# Redesigning a minibinder against bacterial 3-oxoacyl-ACP reductase

The target was a bacterial 3-oxoacyl-ACP reductase.

Target sequence: MLTGKNVLITGSNRGIGKAFVEAFAKQQCNIWACARKHSEEFETQMAEIASQNGVWIRPVYFELTDSEEMKAAIKQVLKSGENIDVLINNAGIAHGGLFSMTRMQTIREVFDINVFAPMELTQLILRKMMRQKSGSIINMSSVAALNVRAGNSAYGTSKAAVKAWTAVLGAETAQYGIRVNAIAPSLTDTDMGRAVQENAGENRLLPSAMGRMAKAEEIANVAVFLASDEASFVNGETIVVNGGGDCD

Starting binder: MQEYTLEEAQLNAPIVEEFFLENFGEFGDEPKYKRALKHFLVVKKGAENGELNQEAVDDFLDAQDDFKKDQR

The two are predicted to dock like this:
């Protein structure tokens, strides 16, 4: 399906990002696994996944908000001469708080990481994909981009910007054989939904109409589909993955 | 200008509580998450009692911003 394709994934060290690494390695993809800081634990985890699946996984380190680190890291990736077939802009931060109590510095930082850094990274890689005449870019939006909810002035609006950017870029790059799509997940179970339930103290709520949260693997499976030739006419789209929740 | 009202703190508390609950599973063991939660609970309790301490609010907002550094 994706055998031999090369995938660059930001935020690879935990949560959904690690699930992306696992899912694409299982599809016989090679991976540049990006993280903010070097750690032996991360290196060991990546080496184990690579060994289990018979692929290469190369850690790549840079701070998303440091343009010079990003440029240097991507320059090293590009030196290999290998195609970059898939870019997954997964790294991001969340914030929740009343708008009137949210410092503008906080809002700026959320946009720097969730919007501007992915845009800059994408510009660096897009030129390679244009020369290839092929590529798939997958951005992480959120159901917070779609649902009006108090507290989402920074986070939800940043994810709405990602959704809008995805659609525009997909239209612009289609002529080069490049597709650009986003995934908008709801709350995803990264080994803990029970604590949320217990602390709420209510007979509410299942996080979705399916009676549970999505697993990180289920989000990753959507990314695998979007990256594949089975999604060849899916472009500029944001795919909601919420189990039929209260989104739309 | 950092003066927050009691009403703002009362409106903010359930919003921020939801944020911590949503992130407990991934980050609940992280020192910066725990520190931010501790500071939040001080502000939440004050607001429930009809009392607001501006320094406590600032300490919480600083801790919440510091926790963002761990999310990326």
């Amino acid at each position: 399906m994706l055998t031999g394709k090369n995938v660059l994934i930001t935020g690879s060290n935990r949560g959904i990002g690690k699930a992306f690494v696992e899912a694409f390695a299982k599809q016989q993809c090679n991976i540049w696994a990006c993280a903010r800081k070097h750690s032996e634990e991360f290196e060991t985890q990546m080496a184990e996944i690579a060994s289990q699946n018979g692929v290469w996984i190369r850690p790549v380190y840079f701070e998303l908000t440091d343009s010079e680190e990003m440029k240097a890291a991507i320059k090293q990736v590009l030196k290999s001469g290998e195609n970059i077939d898939v870019l997954i802009n997964n790294a991001g931060i969340a914030h929740g708080g009343l708008f009137s109590m949210t410092r503008m510095q906080t809002i700026r930082e959320v946009f720097d990481i969730n919007v501007f850094a992915p845009m800059e990274l994408t510009q660096l890689i897009l030129r390679k994909m244009m020369r290839q005449k092929s590529g798939s870019i997958i951005n992480m939006s959120s159901v917070a981009a779609l649902n009006v909810r108090a507290g989402n002035s920074a986070y939800g609006t940043s994810k709405a910007a990602v959704k809008a950017w995805t659609a525009v870029l997909g239209a612009e790059t289609a002529q080069y054989g490049i597709r650009v799509n986003a995934i908008a997940p709801s709350l995803t179970d990264t080994d803990m939904g029970r604590a949320v339930q217990e602390n709420a103290g209510e007979n509410r709520l299942l996080p979705s109409a399916m009676g549970r949260m999505a697993k990180a693997e289920e989000i990753a499976n959507v990314a695998v589909f979007l990256a594949s030739d089975e999604a060849s006419f899916v472009n500029g789209e944001t795919i909601v993955v919420n189990g039929g929740g209260d989104c739309d | 200008m950092q003066e927050y009202t009691l009403e703002e703190a009362q409106l903010n508390a359930p919003i921020v509580e939801e944020f911590f609950l949503e992130n407990f599973g991934e980050f609940g063991d992280e020192p910066k998450y725990k520190r931010a939660l501790k500071h939040f609970l001080v502000v939440k309790k004050g607001a429930e009692n009809g009392e607001l301490n501006q320094e406590a609010v600032d300490d919480f907002l600083d801790a919440q911003d510091d926790f963002k550094k761990d999310q990326r």

All structures and binding effects here are model predictions, and none was measured experimentally.

## Ala9 to Val and Lys68 to Met

Versus the starting design, the variant with Ala9 to Val and Lys68 to Met was predicted to bind better. Val9 rested against the target's Met101, which alanine had only grazed. Met68 gave up lysine's salt bridge to the target's Glu109, but extended its packing from Ile93 and Glu109 to His95, Thr106 and Val110. Added nonpolar contact probably helped, though we could not divide the credit. This became the running best.

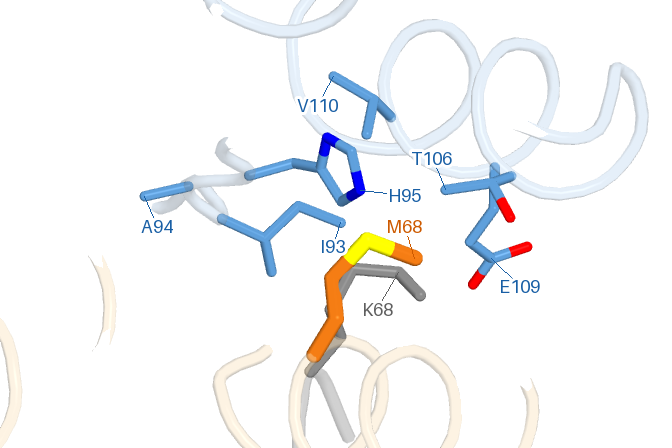
Lys68 to Met beside the target's Ile93, His95, Thr106, Glu109 and Val110, with the old side chain gray, the new one orange and target residues blue. Each close-up shows one of several predicted models, with close polar atoms joined by dashes; the text follows the consensus of the predictions, so the two can differ.

## Glu8 to Ile, Leu61 to Ala and Gln71 to Ser

The binder with Glu8 to Ile, Leu61 to Ala and Gln71 to Ser was a far weaker predicted hit than the running best. Ile8 still touched the target's Leu98 and Met101, but could not hydrogen-bond to Ser100. Ala61 kept its backbone bond to the target's Arg103, while little Ser71 lost glutamine's packing on Ile93 and bond to the Ala94 backbone. All three were dropped.

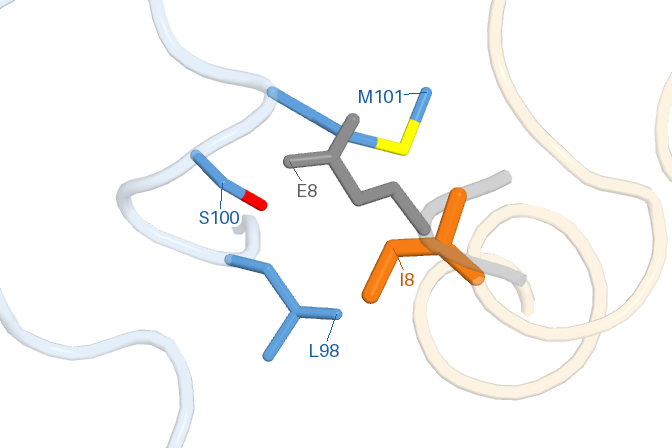
Glu8 to Ile beside the target's Leu98, Ser100 and Met101.

## Leu61 to Ala

When Leu61 to Ala alone was introduced into the running best, predicted binding declined. The backbone hydrogen bond to the target's Arg103 survived, so the local contacts offered no explanation, although the binder's distant Gln2 lost its bond to the target's Ser100 backbone. Leucine stayed.

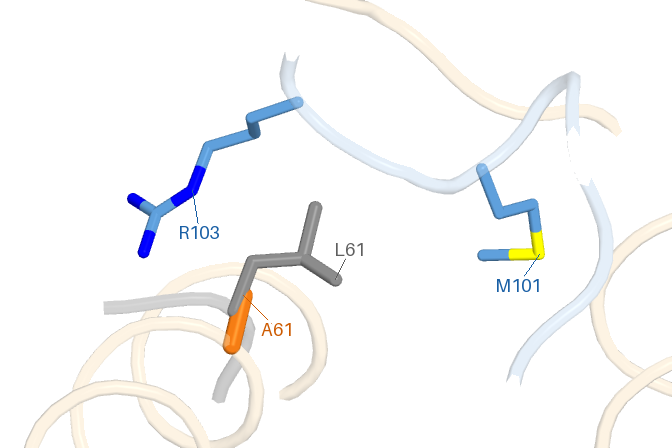
Leu61 to Ala near the target's Met101 and Arg103.

## Glu8 to Asp, Asn12 to Leu and Glu22 to Arg

Next came Glu8 to Asp, Asn12 to Leu and Glu22 to Arg. The outcome was a large decline in predicted binding, and the variant was discarded. It could not be placed reliably on the target, so we can only reason from the old contacts. Aspartate may have been too short to reach the target's Ser100, leucine could not replace Asn12's side-chain bond to the Leu98 backbone, and Arg22 might have repelled the target's Arg149.

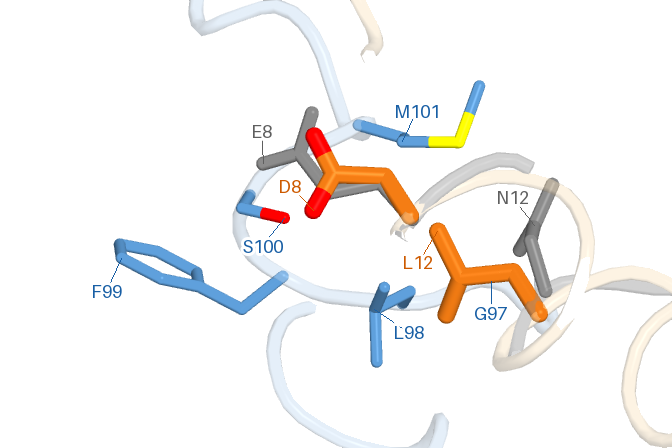
Asn12 to Leu and Glu8 to Asp, laid onto the earlier design's pose beside target residues Gly97 to Met101.

## Asp70 to Glu and Gln71 to Trp

For Asp70 to Glu with Gln71 to Trp, predicted binding moved in neither direction. Glu70 kept the salt bridge to the target's Arg36 and also reached Lys37. Trp71 lay against the target's Arg14, abandoning Ile93 and Ala94. Gains and losses may have cancelled, and neither substitution was kept.

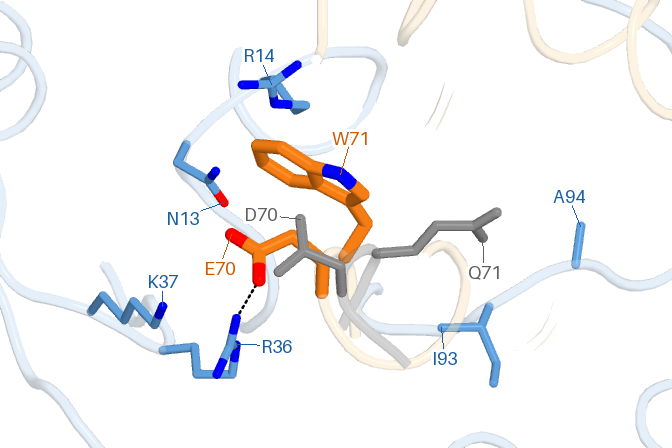
Gln71 to Trp and Asp70 to Glu near the target's Arg14, Arg36, Lys37, Ile93 and Ala94.

## Asp62 to Gln, Gln64 to Leu and Met68 to Tyr

Together, Asp62 to Gln, Gln64 to Leu and Met68 to Tyr appeared to impair predicted binding. At position 62, a salt bridge to the target's Arg103 became a hydrogen bond. Leu64 lost glutamine's bond to the target's Gly96 backbone, and the stiffer Tyr68 retained only His95 and Thr106 from methionine's patch. Any of these losses could have mattered, and the running best stood.

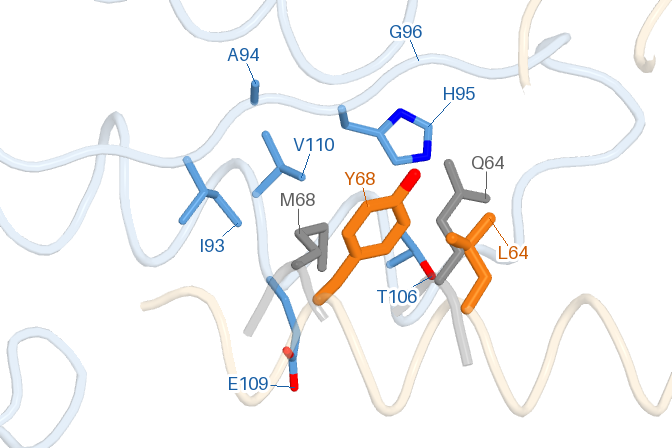
Met68 to Tyr and Gln64 to Leu beside the target's Ile93, His95, Gly96, Thr106, Glu109 and Val110.

## Gly25 to Ser

Versus the running best, Gly25 to Ser was predicted to bind about equally well. Serine settled against the target's Met192, which glycine had merely brushed, but that contact apparently added little. Glycine stayed.

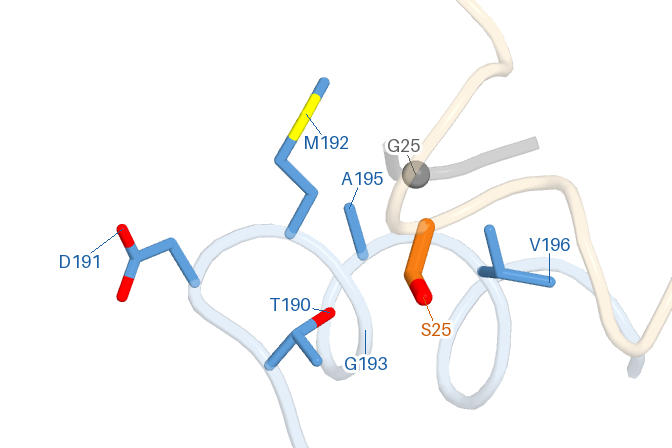
Gly25 to Ser near the target's Asp191, Met192 and Ala195.

## Val9 to Ala and Phe24 to Pro

The binder with Val9 to Ala and Phe24 to Pro was a comparable predicted hit to the running best. Ala9 nearly lost touch with the target's Met101, and position 24 shifted from the target's Ala195 to Val196. Unless proline compensated, this suggested that Val9 contributed little. We carried neither forward.

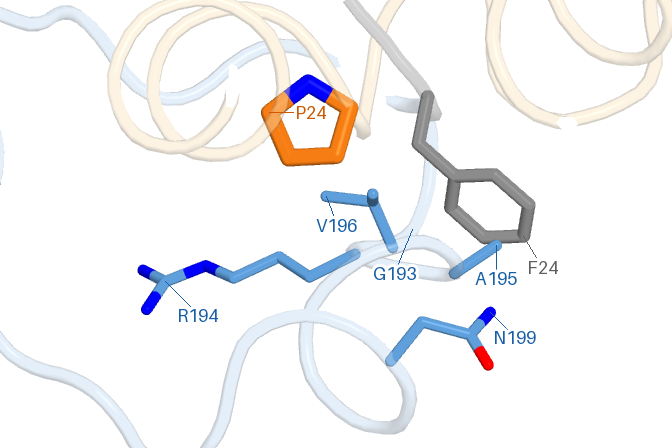
Phe24 to Pro near the target's Ala195 and Val196.

## Val16 to Leu and Gly25 to Phe

When Val16 to Leu and Gly25 to Phe were introduced, predicted binding held steady. Leu16, like valine, only skimmed the target's Gly96 and Gly97. Phe25 spread across the target's Leu187, Met192, Gly193, Val196, Leu205 and Met213, while the binder's Gln2 lost its bond to Ser100. So a broad new hydrophobic contact need not bring a net gain, and the pair was left behind.

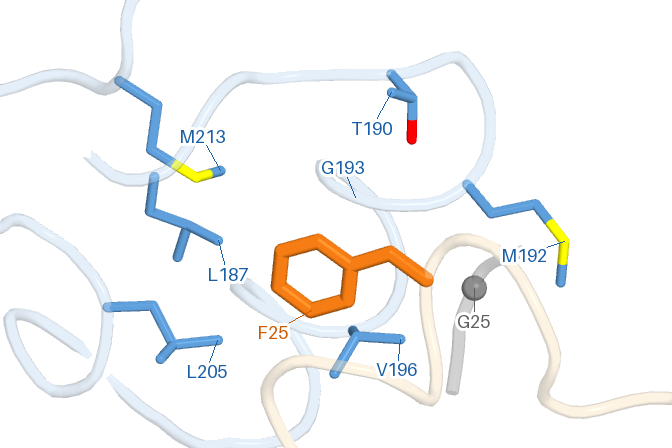
Gly25 to Phe among the target's Leu187, Met192, Val196, Leu205 and Met213.

## Glu22 to Ala, Glu26 to Gln and Leu61 to Ala

The next variant combined Glu22 to Ala, Glu26 to Gln and Leu61 to Ala. The outcome was a steep decline in predicted binding. Position 22 made only glancing contact before and after, but neutral Gln26 forfeited the salt bridge to the target's Arg14. The binder's Glu8 and Val9 also lost packing on the target's Leu98 and Met101, respectively. Ala61 had cost less on its own, so removing the acids probably added to the damage. Nothing was retained.

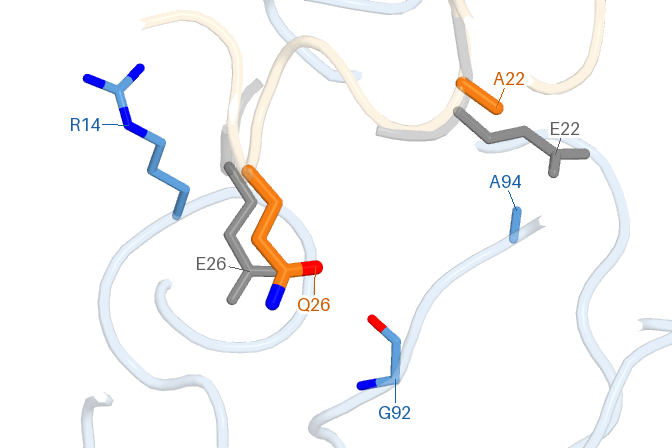
Glu26 to Gln and Glu22 to Ala near the target's Arg14, Gly92 and Ala94, with the old binder laid onto the new pose.

## Gln71 to Met

For Gln71 to Met, the direction of predicted binding was upward. Methionine traded the hydrogen bond to the target's Ala94 backbone for packing on both Ile93 and Ala94, and its own backbone bonded to the target's Arg14. A flexible nonpolar chain seemed to suit this spot, which serine had hardly reached and tryptophan had left. This became the running best.

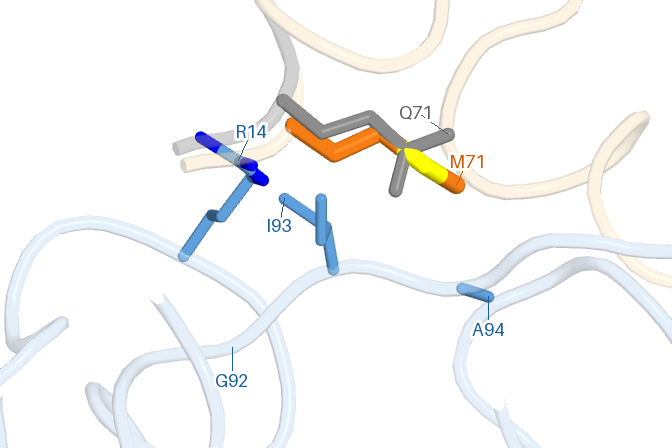
Gln71 to Met beside the target's Arg14, Ile93 and Ala94.

## Glu8 to Leu

Glu8 to Leu appeared to weaken predicted binding. Leucine touched the target's Ser100 and Met101, but lost the hydrogen bond to Ser100 and the packing on Leu98. Elsewhere, the binder's Glu22 lost a salt bridge it had been making with the target's Arg149. With the earlier isoleucine and aspartate variants, this suggested that position 8 needed both reach and a polar tip. Glutamate stayed.

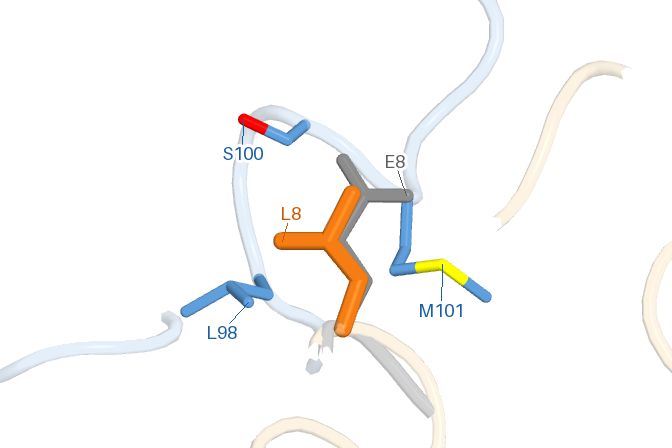
Glu8 to Leu beside the target's Leu98, Ser100 and Met101.

## Met68 to Leu and Arg72 to Tyr

Versus the running best, Met68 to Leu with Arg72 to Tyr was predicted to bind about as well. Leu68 touched only the target's Ile93. Tyr72 swapped a salt bridge to the target's Glu63 for a hydrogen bond, removed a positive charge beside Arg36, and added packing on Leu64, Gly92 and Ile93. One substitution may have offset the other, and neither was adopted.

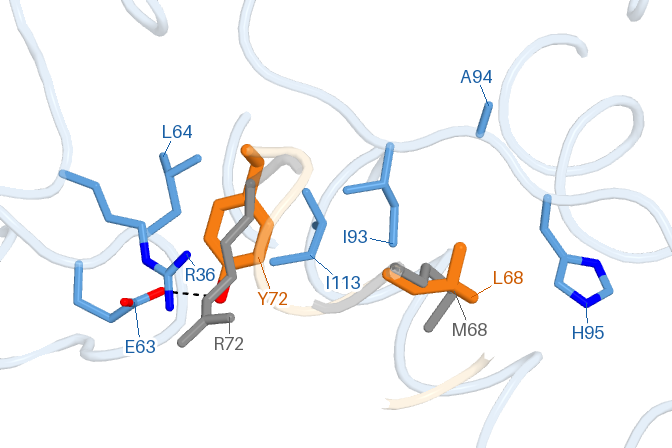
Arg72 to Tyr and Met68 to Leu near the target's Arg36, Glu63, Leu64, Ile93 and Ile113.

## Leu61 to Gln

The binder with Leu61 to Gln was a weaker predicted hit than the running best. Gln61 bonded to the target's Met101 backbone and leaned on Arg103, replacing the backbone bond to that arginine. Further along the helix, the binder's Asp65 lost packing on Thr106, and Met68 on Ile93 and Glu109. Since alanine had also fared worse, leucine may have helped seat this helix, and it stayed.

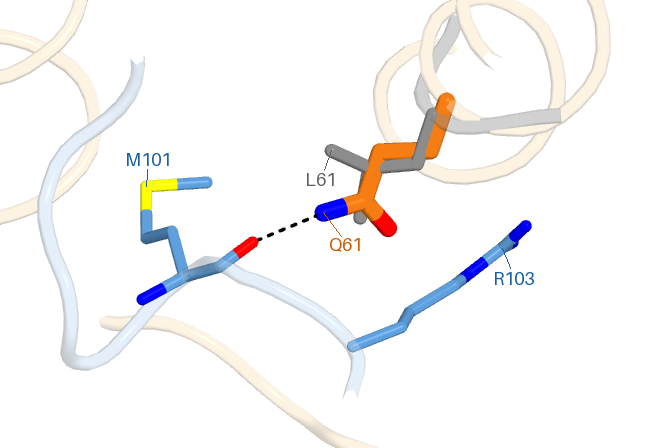
Leu61 to Gln near the target's Met101 and Arg103.

## Glu18 to Arg, Phe24 to Gln and Asp58 to His

When Glu18 to Arg, Phe24 to Gln and Asp58 to His were introduced, predicted binding improved. Arg18 lay against the target's Arg149, putting like charges where a salt bridge had been. Position 24 moved from the target's Ala195 to Val196, and position 58 made no lasting contact either way. Arginines can stack, but these contacts did not explain the gain or single out a substitution. All three entered the running best.

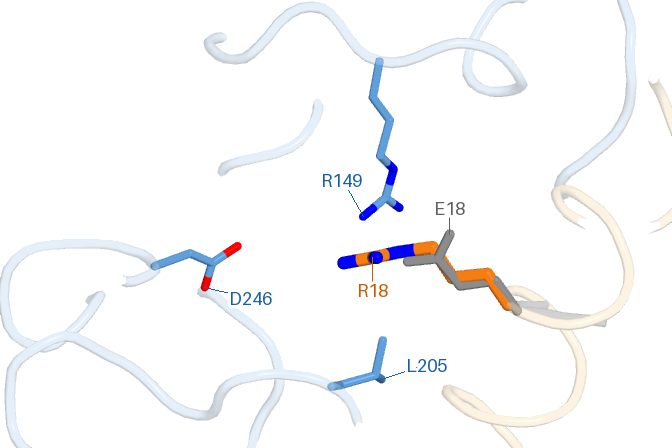
Glu18 to Arg near the target's Arg149, Leu205 and Asp246.

## Ile15 to Phe

Position 15 was then changed, Ile15 to Phe. The outcome was a large decline in predicted binding. Phenylalanine still touched the target's Gly97, Leu98, Ala150 and Gly151, but lost Gly96, and the binder's Glu8 and Leu11 both came away from Leu98. The ring was probably too bulky for this close fit against the target's loops. Isoleucine stayed.

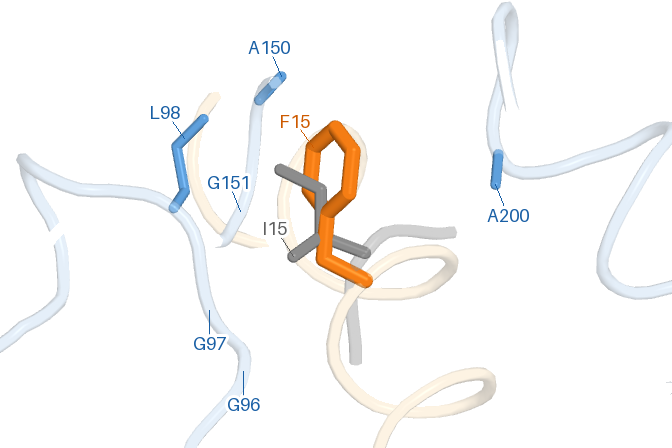
Ile15 to Phe among the target's Gly96, Gly97, Leu98, Ala150 and Gly151.

## What this target wants from a binder

The best design overall carried Val9, Arg18, Gln24, His58, Met68 and Met71. It was predicted to bind far better than the start, with a confidently modelled interface.

Final binder: MQEYTLEEVQLNAPIVERFFLENQGEFGDEPKYKRALKHFLVVKKGAENGELNQEAVHDFLDAQDDFMKDMR

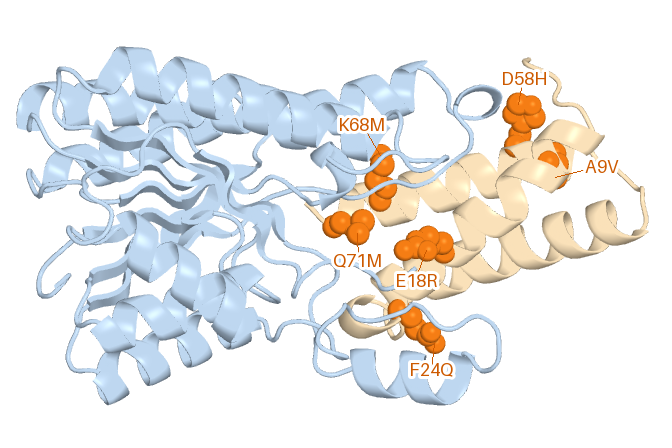
The final complex, with the target pale blue, the binder pale orange and side chains that differ from the start as orange spheres.

On the binder's first helix, the predictions favored compact, nonpolar Ile15 against the target's glycine-rich loops and a hydrogen-bonding Glu8 at Ser100. Binder residues Leu11, Asn12 and Phe19 completed the contact along the target's Ala94 to Met101, though none was varied alone.

On the third helix, they favored Leu61 and flexible, nonpolar Met71 against the target's Ile93 and Ala94, with weaker evidence for Met68. Around these, the best design paired its Glu22, Glu26, Asp62, Asp65 and Asp70 with target arginines, although Arg18 showed that opposite charge was not always required.

The predictions argued against an aromatic ring at binder position 15, a purely nonpolar residue at 8, and alanine or glutamine at 61. Variants that removed the polar groups at 12, 26 or 64 also fared worse, always alongside other substitutions. Positions 24 and 25 appeared tolerant, and extra packing at 25 brought no predicted reward.